Substitutions in a nanobody designed against an EthD domain protein

The target is an EthD domain-containing protein from the fungal group leotiomyceta. The site is a mostly helical surface beside a short stretch of strand.

Target sequence: MPAGSSSVIYPKGSNFNMDYYLNTHMPLAYKSWNQYGLKSWSVVQFPSDAEYCVQAILEWDTEESCQKALQSAETSTVMGDVKNFSDKSPTFLAGKVVGSS

Starting nanobody: QVQLQESGGGLVQAGGSLRLSCTTSGRTDYIAIESWFRQAPGEEREFVGAIVLYDGSTYYADSVKGRFTISRDNAKNTFYLQMNSLKTEDTAVYYCAALRIPRTGAIIDIYFYWGQGTQVTVSS

Backbone model:
């Protein structure tokens, strides 16, 4: 079954706390969702003039793994933490990996 | 949007019990998870527990497991936090929250809504 991938994208003007995100939030997300097949995360910081300031890229065992994780009680913990680092809510995109190198 | 209103906070002696209520209104379709958080002065807001609406399963932070219970009344769009064997460490503002996840295509909209908070004070 193909791997899943998701992006969590924060818009410009979020007053984003990158240190908290990297050192507290993303480890919390990994601890919360690893049991459902989250394999890894990475974070991209965009230039200050971009429409979005930050993207988390999440790799999952499968697309279904991501869907299961999002429906779990642990997602309340992850999403409840957003106010500690961002003034704005993220946008989520999720799909299956159909090619890689 | 979704509005949440907590009630039932107050002052209680250590070892006592208190029941908080949270009434949800507005766009309640696709609410997947209802949850409770708390925040003591000078601390970050922390997860207390949640109920998954799909199957009614509940999940609790280790610090409250065995003492707190979440339940819901579907007819009233209300969910509850029953707090037993209260400790002074449980003193905090308690917030209810709702996670709404509409089912749309490849874009997953995830909305997280907070109540206004209710004070719980546990005296020794």
């Amino acid at each position: 079954m193909p791997a899943g991938s998701s992006s969590v994208i924060y818009p410009k003007g979020s007053n984003f706390n990158m240190d908290y995100y990297l050192n507290t939030h993303m480890p919390l997300a990994y601890k919360s969702w690893n049991q459902y097949g989250l394999k890894s995360w990475s974070v991209v910081q965009f230039p200050s003039d971009a429409e979005y300031c930050v993207q988390a890229i999440l790799e999952w065992d499968t697309e279904e793994s991501c869907q299961k994780a999002l429906q779990s009680a642990e997602t309340s913990t992850v999403m409840g933490d957003v106010k500690n680092f961002s003034d704005k809510s993220p946008t989520f995109l999720a799909g299956k990996v159909v090619g890689s190198s | 949007q979704v509005q949440l209103q907590e009630s039932g906070g107050g002052l209680v002696q250590a070892g006592g019990s208190l029941r908080l209520s949270c009434t949800t209104s507005g766009r309640t379709d696709y609410i997947a998870i209802e949850s409770w958080f708390r925040q003591a002065p000078g601390e970050e807001r922390e997860f207390v527990g949640a109920i998954v609406l799909y199957d009614g399963s509940t999940y609790y932070a280790d610090s409250v497991k065995g003492r707190f219970t979440i339940s819901r009344d579907n007819a009233k769009n209300t969910f509850y936090l029953q707090m037993n064997s209260l400790k002074t460490e449980d003193t905090a503002v308690y917030y209810c929250a709702a996670l709404r996840i509409p089912r749309t295509g490849a874009i997953i909209d995830i909305y997280f809504y907070w109540g206004q908070g209710t004070q719980v004070t546990v005296s020794s």

Every structure and effect on binding here is computed, not measured. Numbering is sequential along each chain and follows no antibody scheme. Substitutions are always in the binder, and each variant is compared with the parent sequence, the best design up to that point.

Binder Ile107 in CDR3 rests on target Leu93, and binder Ile110 on target Leu70, Met79 and Phe92. Is p.Ile107Val + p.Ile110Phe a tighter or looser binder than the parent sequence? Neither; predicted affinity is about the same, and the pair is dropped. Val107 keeps its contact and Phe110 adds target Thr75, but small losses elsewhere may offset that gain.

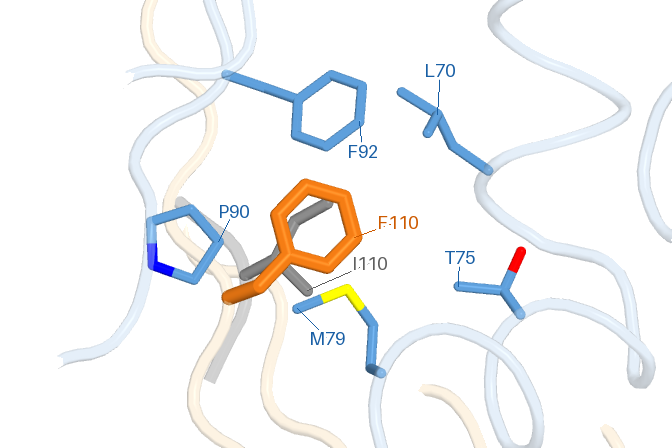
The p.Ile110Phe substitution, with the old side chain gray, the new one orange, and target Leu70, Thr75, Met79, Pro90 and Phe92 blue. These views use one predicted model apiece and draw its polar contacts as dashes; a bond that most other predictions lack is treated as absent in the text.

Pro102 in CDR3 has no steady target contact, while Ile110 lies on the nonpolar patch just described. How would binding shift with p.Pro102Arg + p.Ile110Phe? It is predicted to strengthen greatly, and this becomes the parent sequence. Phe110 covers target Leu70, Thr75, Met79 and Phe92, whereas Arg102 finds no lasting partner. The ring made the same contacts in the previous variant, so they do not explain the gain on their own.

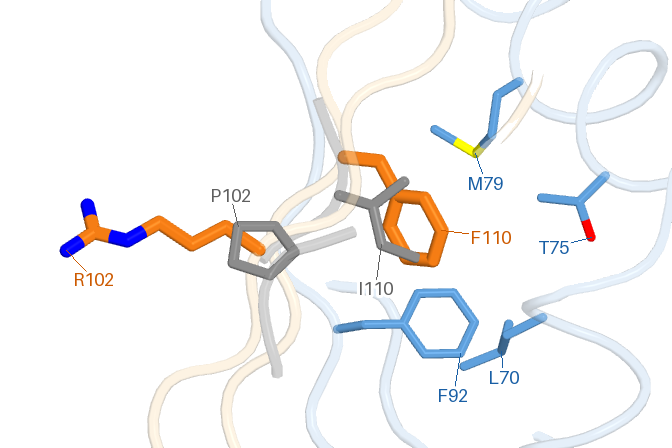
The p.Pro102Arg + p.Ile110Phe pair with target Leu70, Thr75, Met79 and Phe92.

Val52 in CDR2 grazes target Gln71 and Ala73. Does p.Val52Ala strengthen binding? Yes, predicted binding improves, and the substitution is kept. Ala52 settles against target Ser72 and Ala73, and binder Ile33 gains contact with target Ser72 and Thr75. The smaller side chain probably lets the surfaces fit more closely.

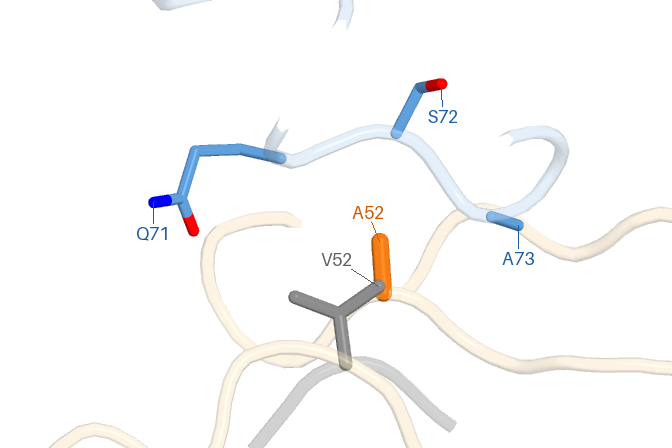
The p.Val52Ala substitution beside target Gln71, Ser72 and Ala73.

With binder Ala52 against target Ser72 and Ala73, does p.Ala52Lys weaken or strengthen the association? It weakens it in the model, so alanine stays. Lys52 hydrogen-bonds to the backbone of target Gln71, but the close packing disappears, and binder Ile33 and Phe47 lose contacts too. Space here seems to suit a methyl group better than valine or lysine.

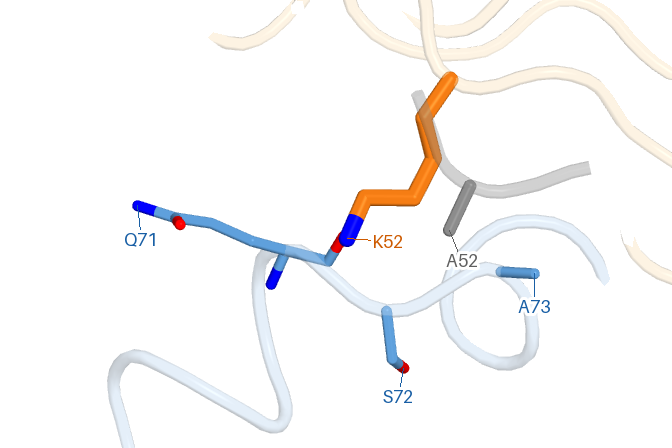
The p.Ala52Lys substitution beside target Gln71, Ser72 and Ala73.

Tyr54 in CDR2 only brushes target Gln71. Is p.Tyr54Ser tolerated without loss of affinity? Yes, computed affinity is essentially unchanged, and the parent sequence stands. Serine makes the same glancing contact, suggesting that the ring contributes little.

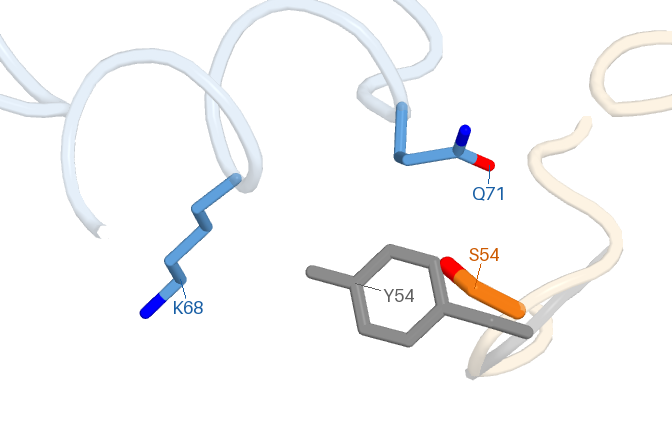
The p.Tyr54Ser substitution with target Lys68 and Gln71.

Tyr111 in CDR3 makes no consistent contact with the target. Does p.Tyr111His make the binder stickier? Yes, it is predicted to be stickier, and histidine is carried forward. His111 has no steady partner either, so the contacts leave this unexplained. An effect on loop shape is one possibility.

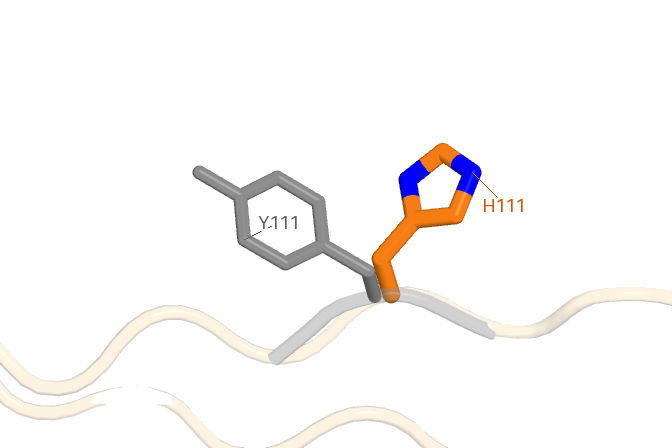
The p.Tyr111His substitution, with no target residue near enough to draw.

Phe112 in CDR3 lies across target Ser76, Met79 and Gly80. Is p.Phe112Asn a tighter or looser binder than the parent sequence? Looser, by prediction, so phenylalanine remains. Asn112 holds none of those contacts. Glycine leaves an open spot on a helix, which a broad ring can plausibly cover and a short polar amide cannot.

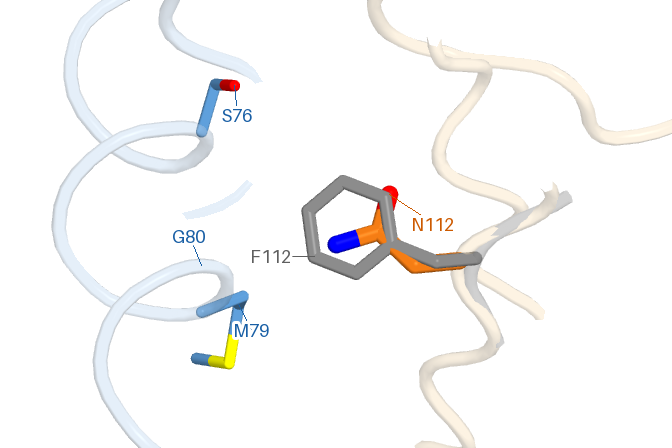
The p.Phe112Asn substitution with target Ser76, Met79 and Gly80.

In the current parent sequence, binder Tyr54 has no stable target contact. How would binding shift with p.Tyr54Leu? It is not expected to shift, and tyrosine is retained. Leucine also fails to engage the target, which, like the serine result, points to a peripheral position.

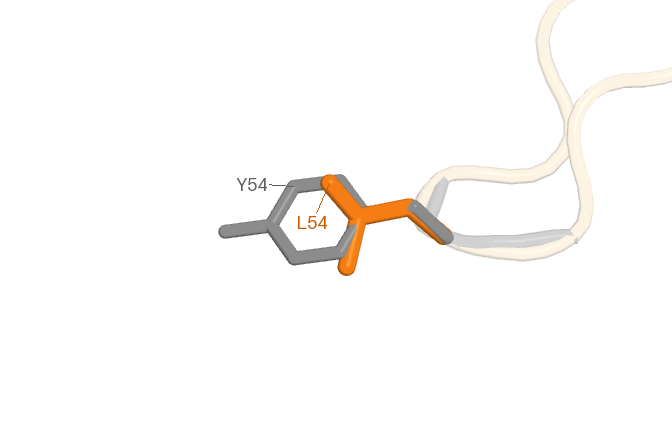
The p.Tyr54Leu substitution, with no target residue close enough to show.

Ser35 in CDR1 hydrogen-bonds to target Ser76. Ile108 in CDR3 touches target Leu70, Phe92 and Ala94 and shares a backbone hydrogen bond with that Phe92. Does p.Ser35Thr + p.Ile108Tyr strengthen binding? No, modelled binding stays about the same, and neither is adopted. Thr35 keeps the bond to target Ser76 and adds packing there, while Tyr108 reproduces the isoleucine's contacts. Each seems to preserve the useful feature, a hydroxyl or a large nonpolar surface.

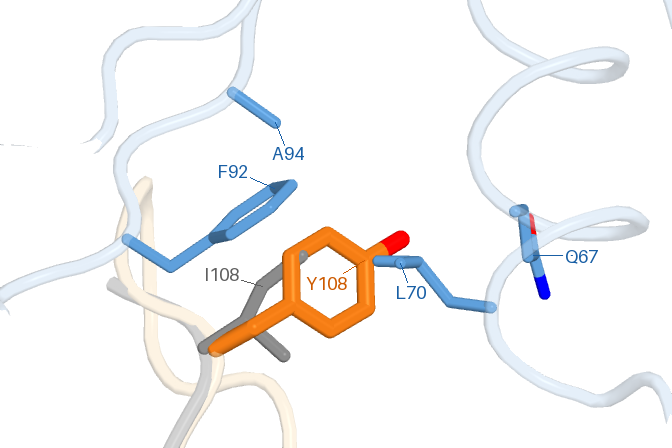
The p.Ile108Tyr substitution with target Gln67, Leu70, Phe92 and Ala94.

Binder Phe110 sits on target Leu70, Met79 and Phe92. Does p.Phe110His weaken or strengthen the association? The prediction is that it weakens it, and the parent sequence stays. His110 touches target Met79 and Pro90 but loses Leu70 and Phe92. A smaller, polar ring is probably a poor match for this greasy patch.

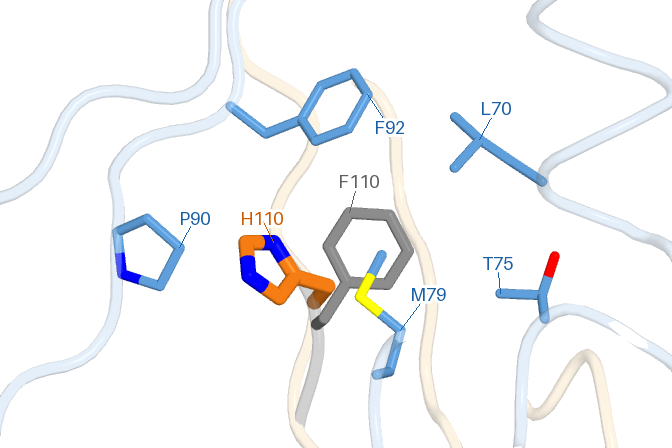
The p.Phe110His substitution with target Leu70, Thr75, Met79, Pro90 and Phe92.

Tyr59 in CDR2 leans on target Ala73 and Glu74, and binder Ile107 now just skims target Thr91, Phe92 and Leu93. Is p.Tyr59Phe + p.Ile107Val tolerated without loss of affinity? Yes, predicted affinity holds level, though the pair is not kept. Phe59 retains both contacts, and Val107 rests on target Leu93. The missing hydroxyl and methyl groups appear dispensable, at least together.

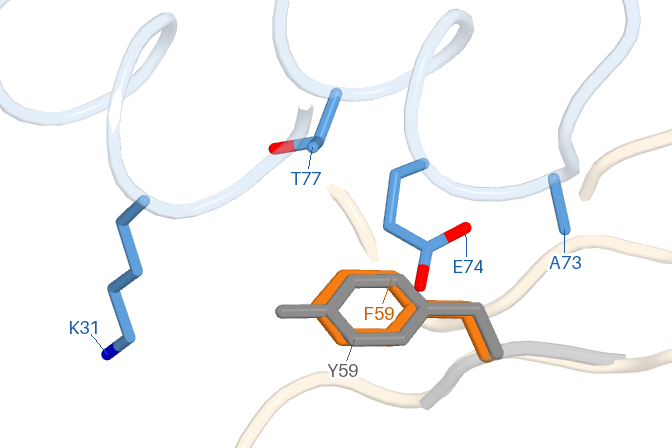
The p.Tyr59Phe substitution with target Lys31, Ala73, Glu74 and Thr77.

Binder Phe110 and Phe112 share target Met79, the first also covering target Leu70 and Phe92, the second target Ser76 and Gly80. Does p.Phe110Tyr + p.Phe112Arg make the binder stickier? No, it is computed to be less sticky, so both phenylalanines stay. Tyr110 keeps only target Met79, while Arg112 touches target Ser76 and hydrogen-bonds to its side chain and backbone. Those bonds apparently do not repay the lost nonpolar packing, although the cost cannot be divided between the substitutions.

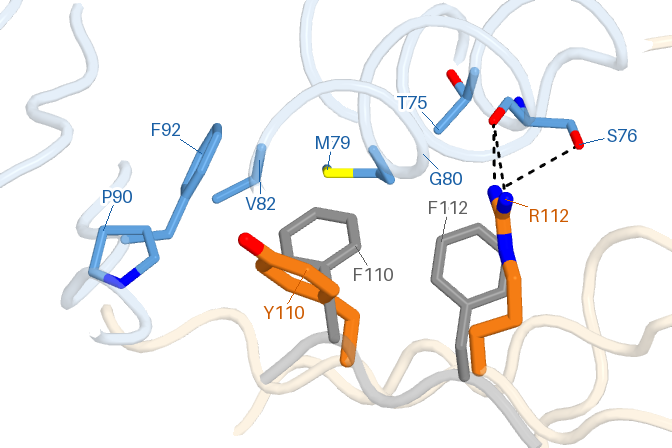
The p.Phe110Tyr + p.Phe112Arg pair with target residues including Ser76, Met79, Gly80 and Phe92.

Ile33 in CDR1 nestles against target Gln71, Ser72 and Thr75, and Ser57 in CDR2 grazes target Ala73. Is p.Ile33Arg + p.Ser57Phe a tighter or looser binder than the parent sequence? It is predicted to be far looser and is discarded. The binder can no longer be placed reliably on the target, so there are no new contacts to interpret. Two larger side chains, one charged, may crowd a close-fitting region, but either could be responsible.

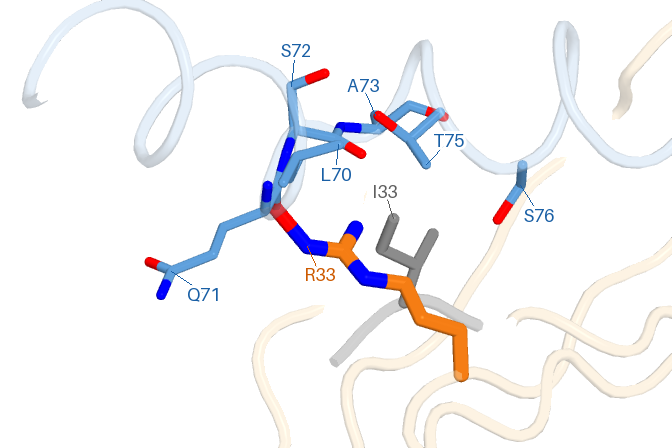
The p.Ile33Arg substitution with target residues including Gln71, Ser72, Ala73 and Thr75.

Binder Phe110 still spans target Leu70, Met79 and Phe92. How would binding shift with p.Phe110Ile, which restores the starting residue? It is expected to weaken, so phenylalanine is retained. Ile110 misses target Leu70, and binder Ile108 loses its packing against target Phe92. This single change isolates a benefit of phenylalanine in this parent sequence, probably from filling the patch more fully.

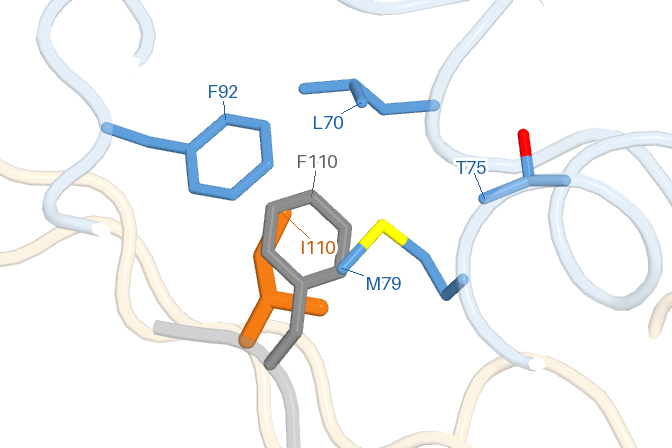
The p.Phe110Ile substitution with target Leu70, Thr75, Met79 and Phe92.

Binder Ile33 contacts target Gln71, Ser72 and Thr75, and binder Ile108 contacts target Leu70, Phe92 and Ala94. Does p.Ile33Tyr + p.Ile108Thr weaken or strengthen the association? It weakens the modelled association, and both isoleucines remain. Tyr33 lies along target Gln71 to Ala73 and hydrogen-bonds to the backbone there, while Thr108 keeps only its backbone bond. Despite some new CDR3 contacts, binder Ser35 and Phe47 lose their hold on the target helix. Extra bulk at 33, lost nonpolar surface at 108, or both may be the cause.

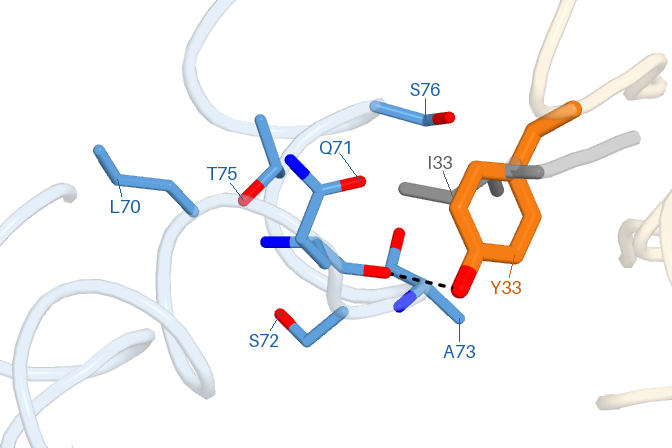
The p.Ile33Tyr substitution with target residues including Gln71, Ser72, Ala73 and Thr75.

Thr58 in CDR2 scarcely reaches target Ala73. Is p.Thr58Ser tolerated without loss of affinity? Yes, predicted affinity is about equal, and the parent sequence stands. Serine keeps the same faint contact, so the methyl group probably matters little.

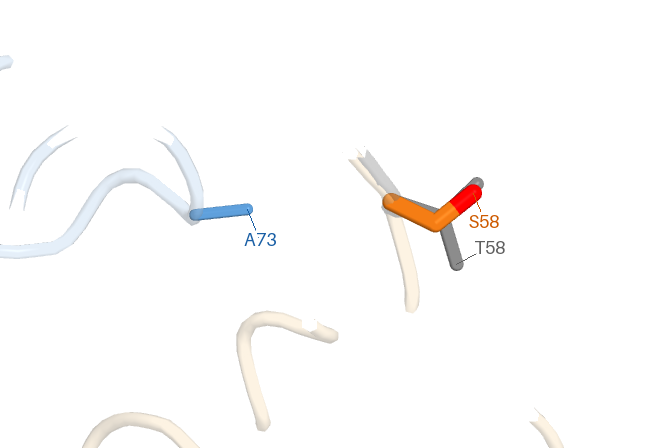
The p.Thr58Ser substitution beside target Ala73.

The best design overall is p.Val52Ala + p.Pro102Arg + p.Ile110Phe + p.Tyr111His. It is predicted to bind far better than the starting nanobody, with a confidently modelled interface.

Final sequence: QVQLQESGGGLVQAGGSLRLSCTTSGRTDYIAIESWFRQAPGEEREFVGAIALYDGSTYYADSVKGRFTISRDNAKNTFYLQMNSLKTEDTAVYYCAALRIRRTGAIIDFHFYWGQGTQVTVSS

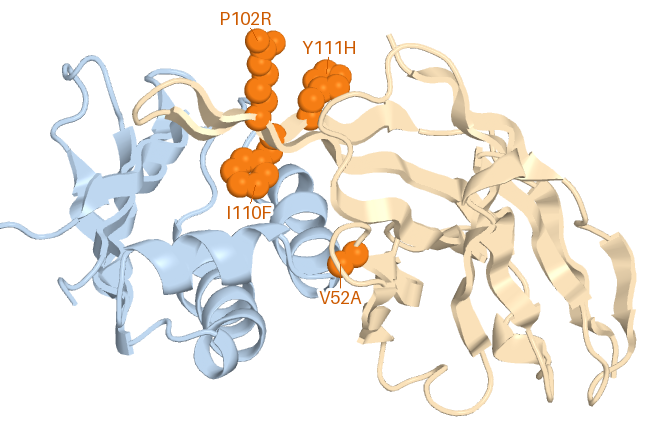
The whole final complex, with the target pale blue, the binder pale orange and side chains that differ from the start as orange spheres.

The predictions favor a nonpolar CDR3 face, with binder Phe110 on target Leu70, Met79 and Phe92, binder Phe112 over target Ser76, Met79 and Gly80, and a sizeable side chain such as isoleucine or tyrosine at 108. In the final model, binder Ala106 and Ile108 form backbone hydrogen bonds with the target strand, binder Arg103 makes a salt bridge with target Glu63, and the hydroxyl of binder Ser35 bonds to target Ser76.

Near target Ser72 and Ala73, the predictions favor a close fit, with alanine at binder position 52 and isoleucine retained at 33. Binder His111 helps for reasons the contacts do not reveal, and Arg102 is never tested alone. Binder positions 54, 58, 59 and 107 accept the substitutions tried. The changes to avoid are added bulk around 33 and 52, and polar replacements that give up packing at 108, 110 or 112, even when they bring new hydrogen bonds.